Biochemist: The target is a bacterial salicylate hydroxylase, with this sequence: MVASTVRLFYELYDFYARYTEVLDDGPLECWPKFFTEQCMYQIIPRDNYDRGLRVAIMRCESRAMIEDRVTAVNETMMYEPRYLRHHTTDIRIEDSADRDVVARANFSVIETLPDELPRILMVGRYLDRLVRSDAFGWQFKEKLCVFDSVLVPNSIVFPV

The starting design is an 83-residue minibinder: GKVKMKTITYEEVKEYAEENGYDLEDPEDVEQIVDDFIDEFAEELNEDPDIRGVPRSRINRQLPLPKPPEEGLKIILFAVRRN

Predicted structure:
């Protein structure tokens, strides 16, 4: 049904917008709430992904690990203030079933450091599985961020 | 909260790989190396009264990719005491 497909797309569009708003504008403490208790969050270089090598630069296997990453970012890892801006585009629903959706999207993150012009920090794709519950609405069960750059900072990477 | 962090330098990773016959170009070997250092870090956490009791399944890891090319694989591990 076209109307139900349009509504699903709008719900996902809104969900991604709220997700990136938390990452960009905070509070980052709200980021783990976008995930189910048992989940998988990974950031993997495009080269590794394309080769079938599943060595991720970051892997969280539960919401609890995501919460710990928030604490680490707040306590140890953001040495300079900066602005981030996520853009999520080209959201595609690849499979949908009752309360379980497979989606992908393109993303880019722009970073602005003090006294510098904005620069592209990261570009890539989200390969996501989302589930819906009455209690929480949509949440990521799986989120795989495949990024096109081989450059990764020597510190803890801010979530994407 | 308490955050404990450990960095295993590229030199340490390289030495470990050589001593144990791991190939850093083999992703299965890289994952095993990471698991081995996670096991070691878990033991260190259990000896620290400020953070003991954090299960192995809560240890986060990050694997920076090299840039410039002279820098190699390093492993960053961290854990957080909740509450």
């Amino acid at each position: 049904m076209v109307a139900s497909t349009v509504r699903l797309f709008y719900e996902l569009y809104d969900f991604y917008a709220r997700y990136t708003e938390v990452l960009d504008d905070g509070p980052l403490e709200c980021w783990p709430k976008f995930f189910t208790e048992q989940c998988m969050y990974q950031i993997i270089p495009r080269d590794n992904y394309d080769r079938g090598l599943r060595v991720a630069i970051m892997r969280c296997e539960s919401r609890a690990m995501i919460e710990d990453r928030v604490t680490a970012v707040n306590e140890t890892m953001m040495y300079e203030p900066r602005y981030l801006r996520h853009h999520t585009t080209d959201i595609r629903i690849e499979d949908s079933a009752d309360r379980d959706v497979v989606a992908r999207a393109n993303f880019s993150v722009i970073e602005t450091l003090p006294d510098e012009l904005p620069r592209i920090l990261m570009v890539g794709r989200y390969l996501d599985r989302l589930v819906r519950s009455d209690a929480f609405g949509w949440q990521f069960k799986e989120k795989l961020c495949v990024f096109d750059s081989v450059l990764v900072p020597n510190s803890i990477v801010f979530p994407v | 909260g308490k955050v404990k962090m450990k960095t295993i330098t590229y030199e340490e990773v390289k030495e470990y790989a050589e001593e144990n016959g791991y190939d850093l170009e083999d992703p299965e070997d890289v994952e095993q190396i990471v698991d081995d250092f996670i096991d070691e870090f878990a033991e260190e956490l259990n000896e620290d009264p400020d953070i003991r009791g954090v299960p192995r399944s809560r240890i986060n890891r990050q694997l920076p990719l090299p840039k410039p090319p002279e820098e190699g694989l390093k492993i960053i591990l961290f854990a957080v005491r909740r509450n």

Where does it sit?

Structural biologist: Its second strand pairs with the target strand around I57, near a helical surface bearing M65, D68 and R69 and a target loop spanning V150 to V157. Every structure and outcome here is a prediction, with no measurement behind it.

Biochemist: Does N60->V/Q62->L/I76->S help or hurt?

Structural biologist: It hurts predicted binding badly. On the binder's second strand, N60 hydrogen-bonds to the backbone of target M65, and Q62 to that of target S155 and V157. Third-strand I76 only grazes the target loop. Valine and leucine side chains cannot make those bonds, a plausible cost, but the variant cannot be placed reliably.

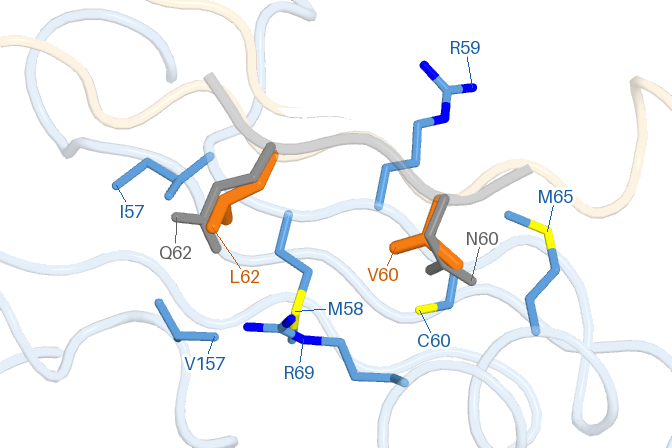
Q62->L and N60->V near target M65 and V157, with old side chains gray, new ones orange and target residues blue. Only one of the repeated predictions is pictured each time, with dashes for its possible hydrogen bonds; only those that persist from model to model count as bonds in the text.

Biochemist: Back on the starting design, is binding better after R61->V/F78->I/V80->L, or not?

Structural biologist: Not. It's predicted to be far worse. Beforehand, the backbone of binder R61 bonds to target R69, while third-strand F78 and V80 cover target D68, R69, T71 and A72. Reshaping that pair may spoil the fit against the helix, though no dependable pose emerges to show it.

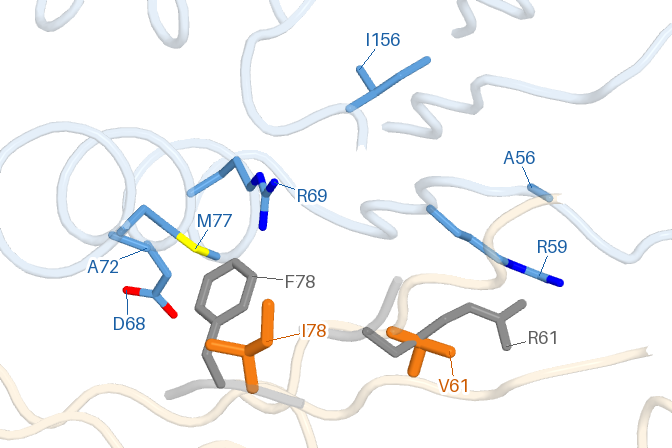
R61->V and F78->I beside target R59, R69 and A72.

Biochemist: K2->R/Q62->N/L65->E would impair recognition of the target. True?

Structural biologist: Not true; recognition is predicted to improve. Near the binder's N-terminus, R2 forms a salt bridge with target E75, where lysine had no steady partner. The shorter N62 trades the loop's backbone for a hydrogen bond to target R69, which binder N60 also reaches. Loop residue E65 gives up leucine's packing against target P45 and I57. The polar gains may outweigh that loss, and all three edits enter the running best.

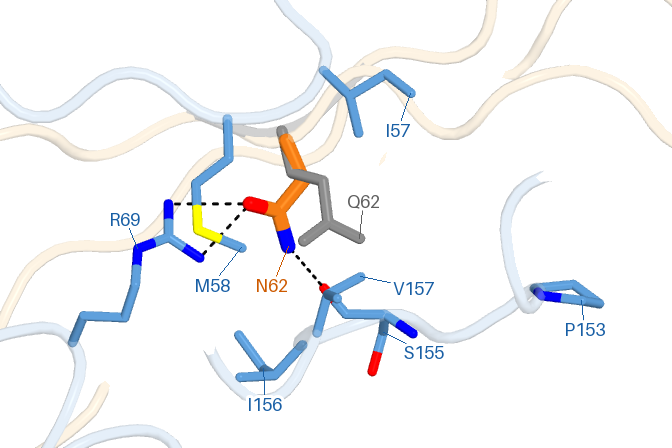
Q62->N among target R69, S155 and V157.

Biochemist: Up, down, or flat: binding after P64->F/E65->L/P66->K?

Structural biologist: Up, in the prediction. Binder P64 only brushed target I57, whereas F64 lies against target N154, and neighbouring L63 now nestles against target I57. The restored L65 makes only glancing contact, and loop residue K66 nothing steady. The ring may add useful surface, or removing prolines may let the strand settle. All three edits carry forward.

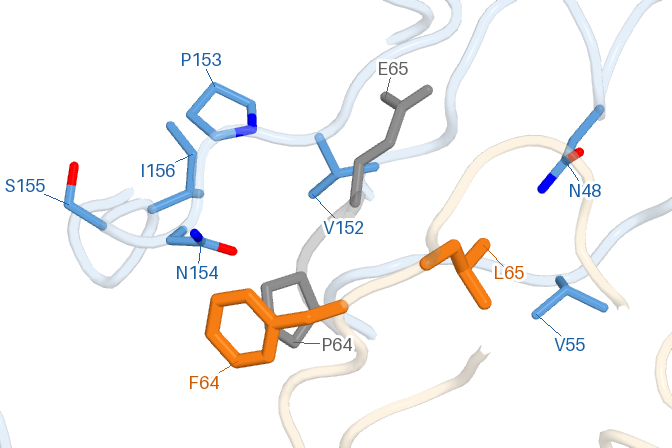
E65->L and P64->F near target N48, V152 and N154.

Biochemist: Does N60->W/R61->Y/F64->K help or hurt?

Structural biologist: It hurts modelled binding greatly, leaving no trustworthy placement. The binder loses the amide that bonds to target M65, the arginine lying along target R59 and the ring against target N154. Tryptophan may be too bulky at 60, but the blame cannot be divided.

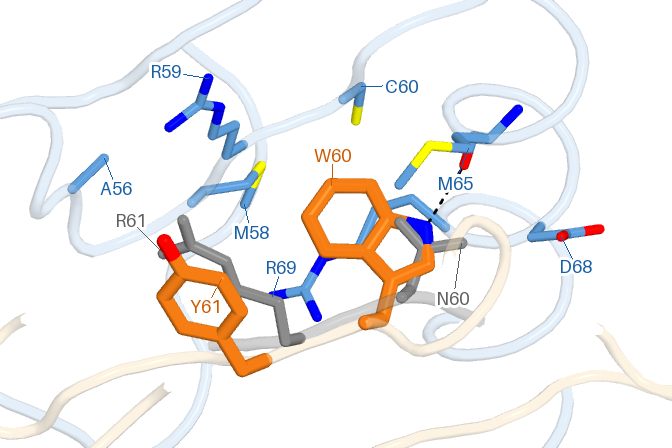
N60->W and R61->Y beside target R59, M65 and R69.

Biochemist: Is binding better after A42->L/R58->H/F64->A, or not?

Structural biologist: Not. It's expected to be much worse. Binder loop residue R58 has a salt bridge to target D68, which the shorter, mostly neutral histidine loses. A64 scarcely reaches target N154, and binder K67 loses its bridge to target D47. Helical position 42 has no steady contact either way, so those losses seem the likelier cause.

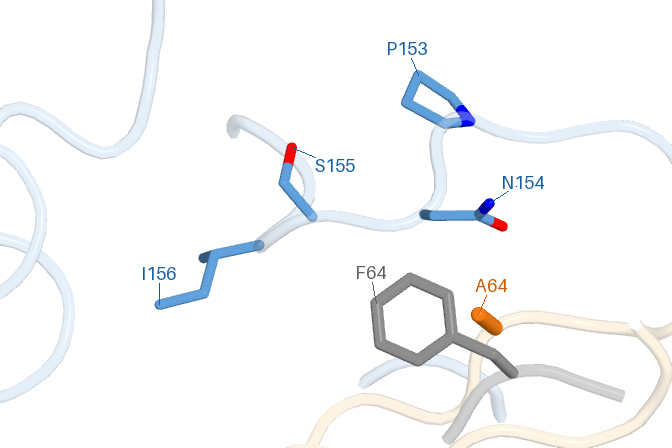
F64->A beside target P153 and N154.

Biochemist: V30->A/R61->I/F78->L would impair recognition. True?

Structural biologist: True, predicted recognition is severely impaired. In the running best, helical V30 meets target V55, R61 bonds to the backbone of target A56, and F78 rests on target R69 and A72. Smaller side chains at 30 and 78 probably thin the packing, and isoleucine offers no side-chain hydrogen bond, but the new arrangement is uncertain.

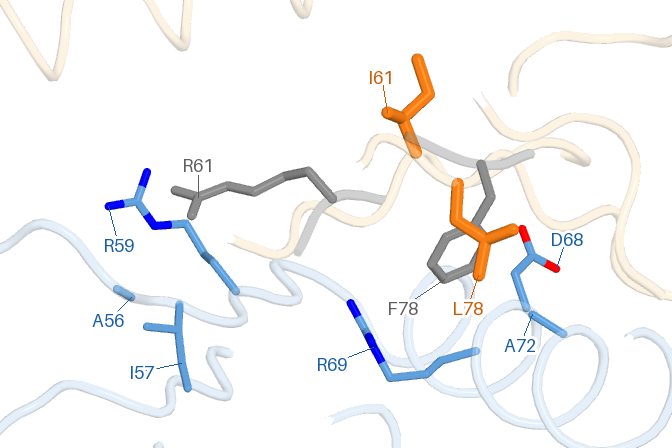
R61->I and F78->L, laid onto the earlier design's pose, near target A56, R69 and A72.

Biochemist: Up, down, or flat: binding after R58->W/N62->W/L65->K?

Structural biologist: Down sharply, as computed. Binder W62 contacts target M58, R69, M78 and V157, but sacrifices the hydrogen bond to R69. W58 loses the salt bridge to target D68, while K65, like leucine, only skims target V152. Added hydrophobic surface apparently cannot replace those polar links.

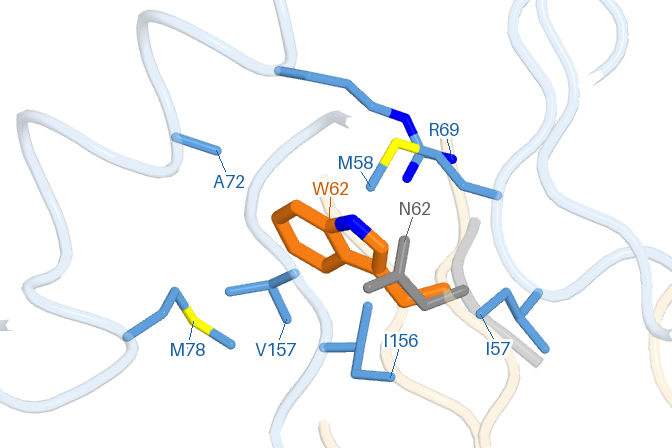
N62->W among target M58, R69, M78 and V157.

Biochemist: Does N62->F/F64->W/R82->Y help or hurt?

Structural biologist: It hurts predicted binding a great deal, despite added packing. Binder F62 lies against target I57, M58, R69 and V157, and W64 extends to target V152. However, target R69 loses its hydrogen bonds to binder positions 62 and 61. Near the binder's C-terminus, Y82 hydrogen-bonds to target D68 where arginine made a salt bridge. Again, the polar losses may dominate.

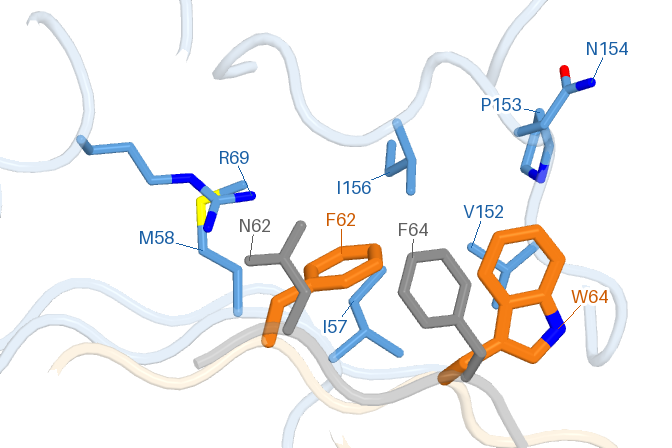
N62->F and F64->W near target M58, R69, V152 and N154.

Biochemist: Is binding better after V3->Q/S57->L/K67->Y, or not?

Structural biologist: Not. It's computed to be far worse, with no reliable pose. First-strand V3 had fitted against target T71, A72 and T76, loop residue K67 had paired with target D47, and S57 had just brushed target M65. A longer, polar residue at 3 or the missing charge at 67 could be responsible.

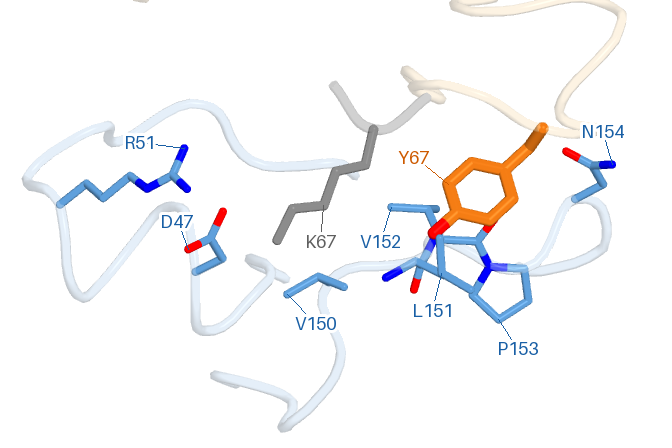
K67->Y, laid onto the earlier design's pose, near target D47 and V150.

Biochemist: G1->S/V13->I/R61->Y would impair recognition. True?

Structural biologist: Not true; modelled recognition improves. Binder R61 held a positive charge close to target R59. Y61 removes it, keeps the hydrogen bonds to target A56 and R69, and spreads over target A56, I57 and R59. Binder L65 and K66 gain bonds to the backbone of target V152, and K66 to target N154, although K67 loses its salt bridge. S1 hardly reaches the target and helical I13 has no steady contact, so tyrosine is the likeliest contributor, though not isolated. All three join the running best.

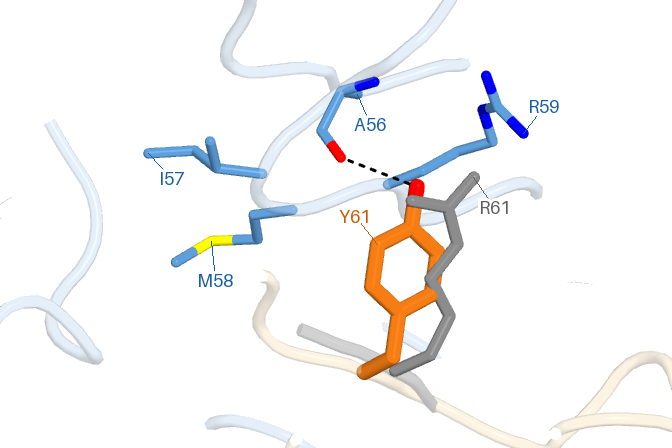
R61->Y beside target A56, I57 and R59.

Biochemist: Up, down, or flat: binding after R58->F/I59->N/F64->L?

Structural biologist: Far down, by prediction, and the binder's placement becomes unclear. Phenylalanine cannot keep R58's salt bridge with target D68, and leucine replaces the ring against target N154. Either may matter more than loop residue I59, which only grazed target M65.

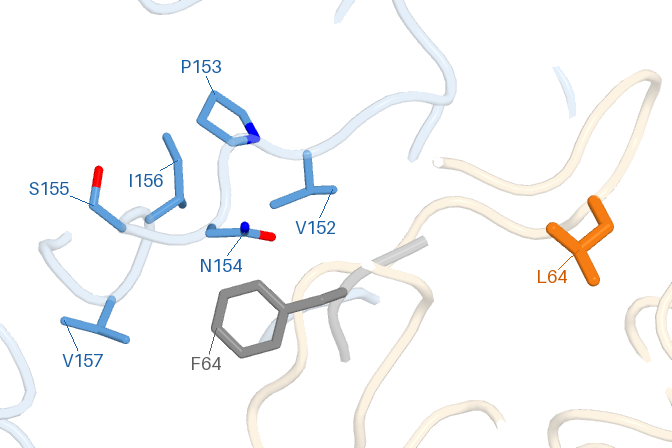
F64->L, laid onto the earlier design's pose, beside target N154.

Biochemist: Does E31->N/L63->I/V80->I help or hurt?

Structural biologist: It hurts predicted binding. On the binder's second helix, N31 keeps contact with target V55 but loses target R54, and binder V3 slips off target T71. I63 still pairs with target I57, and I80 still meets target D68 and T71. These modest changes don't clearly explain the decline.

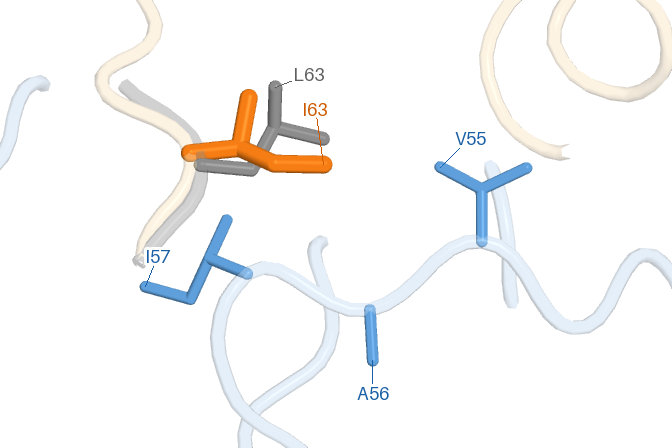
L63->I beside target V55, A56 and I57.

Biochemist: Is binding better after Y61->R/N62->Q/K66->P, or not?

Structural biologist: Not better; it's predicted to be about unchanged, so the running best stays. Binder R61 brings like charge near target R54 and R59, and the bonds from positions 65 and 66 to the target loop disappear. Yet Q62 preserves asparagine's bonds to target R69 and I156 and contacts target M58, while binder S1 bonds to target E75. Gains and losses may cancel.

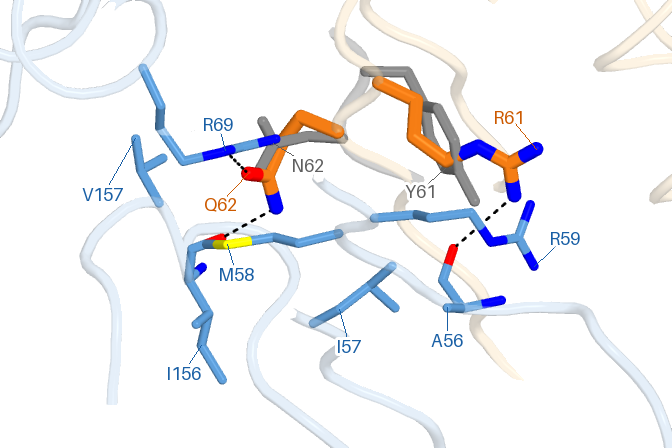
Y61->R and N62->Q near target M58, R59, R69 and I156.

Biochemist: N60->Q/F64->S/I76->T would impair recognition. True?

Structural biologist: True, recognition is expected to suffer. Binder Q60 keeps its bond to target M65 and adds one to target R69, while position 76 has no steady contact before or after. S64 loses the packing against target N154, Y61 lies less snugly along the target strand, and K66 releases target V152. The missing ring is a reasonable suspect.

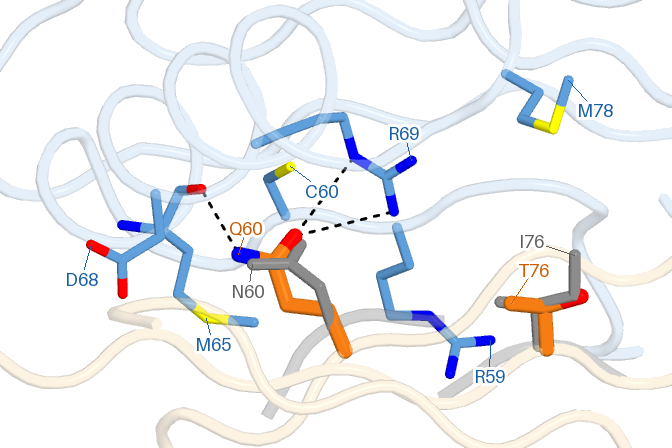
N60->Q and I76->T with target M65, R69 and M78.

Biochemist: Which design is best overall?

Structural biologist: The one carrying G1->S/K2->R/V13->I/R61->Y/Q62->N/P64->F/P66->K. It has a confidently modelled interface and is predicted to bind far better than the start: SRVKMKTITYEEIKEYAEENGYDLEDPEDVEQIVDDFIDEFAEELNEDPDIRGVPRSRINYNLFLKKPPEEGLKIILFAVRRN

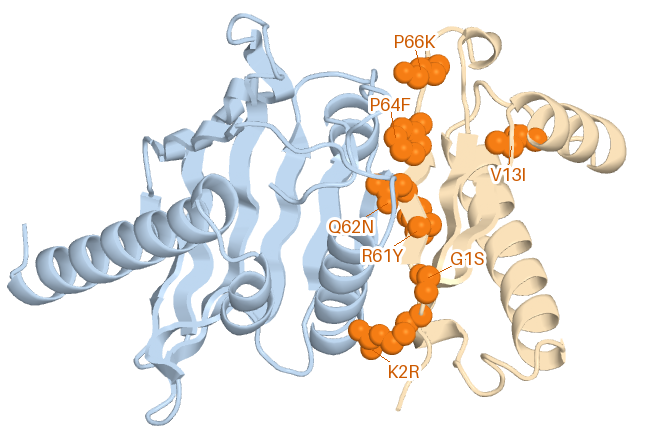
The whole final complex, target pale blue and binder pale orange, with side chains that differ from the start as orange spheres.

Biochemist: So what does this target want from a binder?

Structural biologist: The predictions favor a strand paired with target I57 through binder L63, with a mix of amides and rings along it. That means a small amide at 60 for the backbone of target M65, asparagine or perhaps glutamine at 62 for target R69, and phenylalanine at 64 against target N154. Tyrosine at 61 suits the positive surroundings of target R59, though arginine can be tolerated. Beyond the strand, L65 and K66 hydrogen-bond to the target loop.

Around that core, they favor arginines at binder 2 and 58, facing target E75 and D68, and hydrophobic V3, F78 and V80 against the helical surface. They disfavor hydrophobic replacements at 60 or 62, losing the charge at 58, and removing the rings at 64 or 78. Because the edits come in groups, each preference is an inference, but extra packing at the expense of polar links to target D68 and R69 repeatedly fares poorly.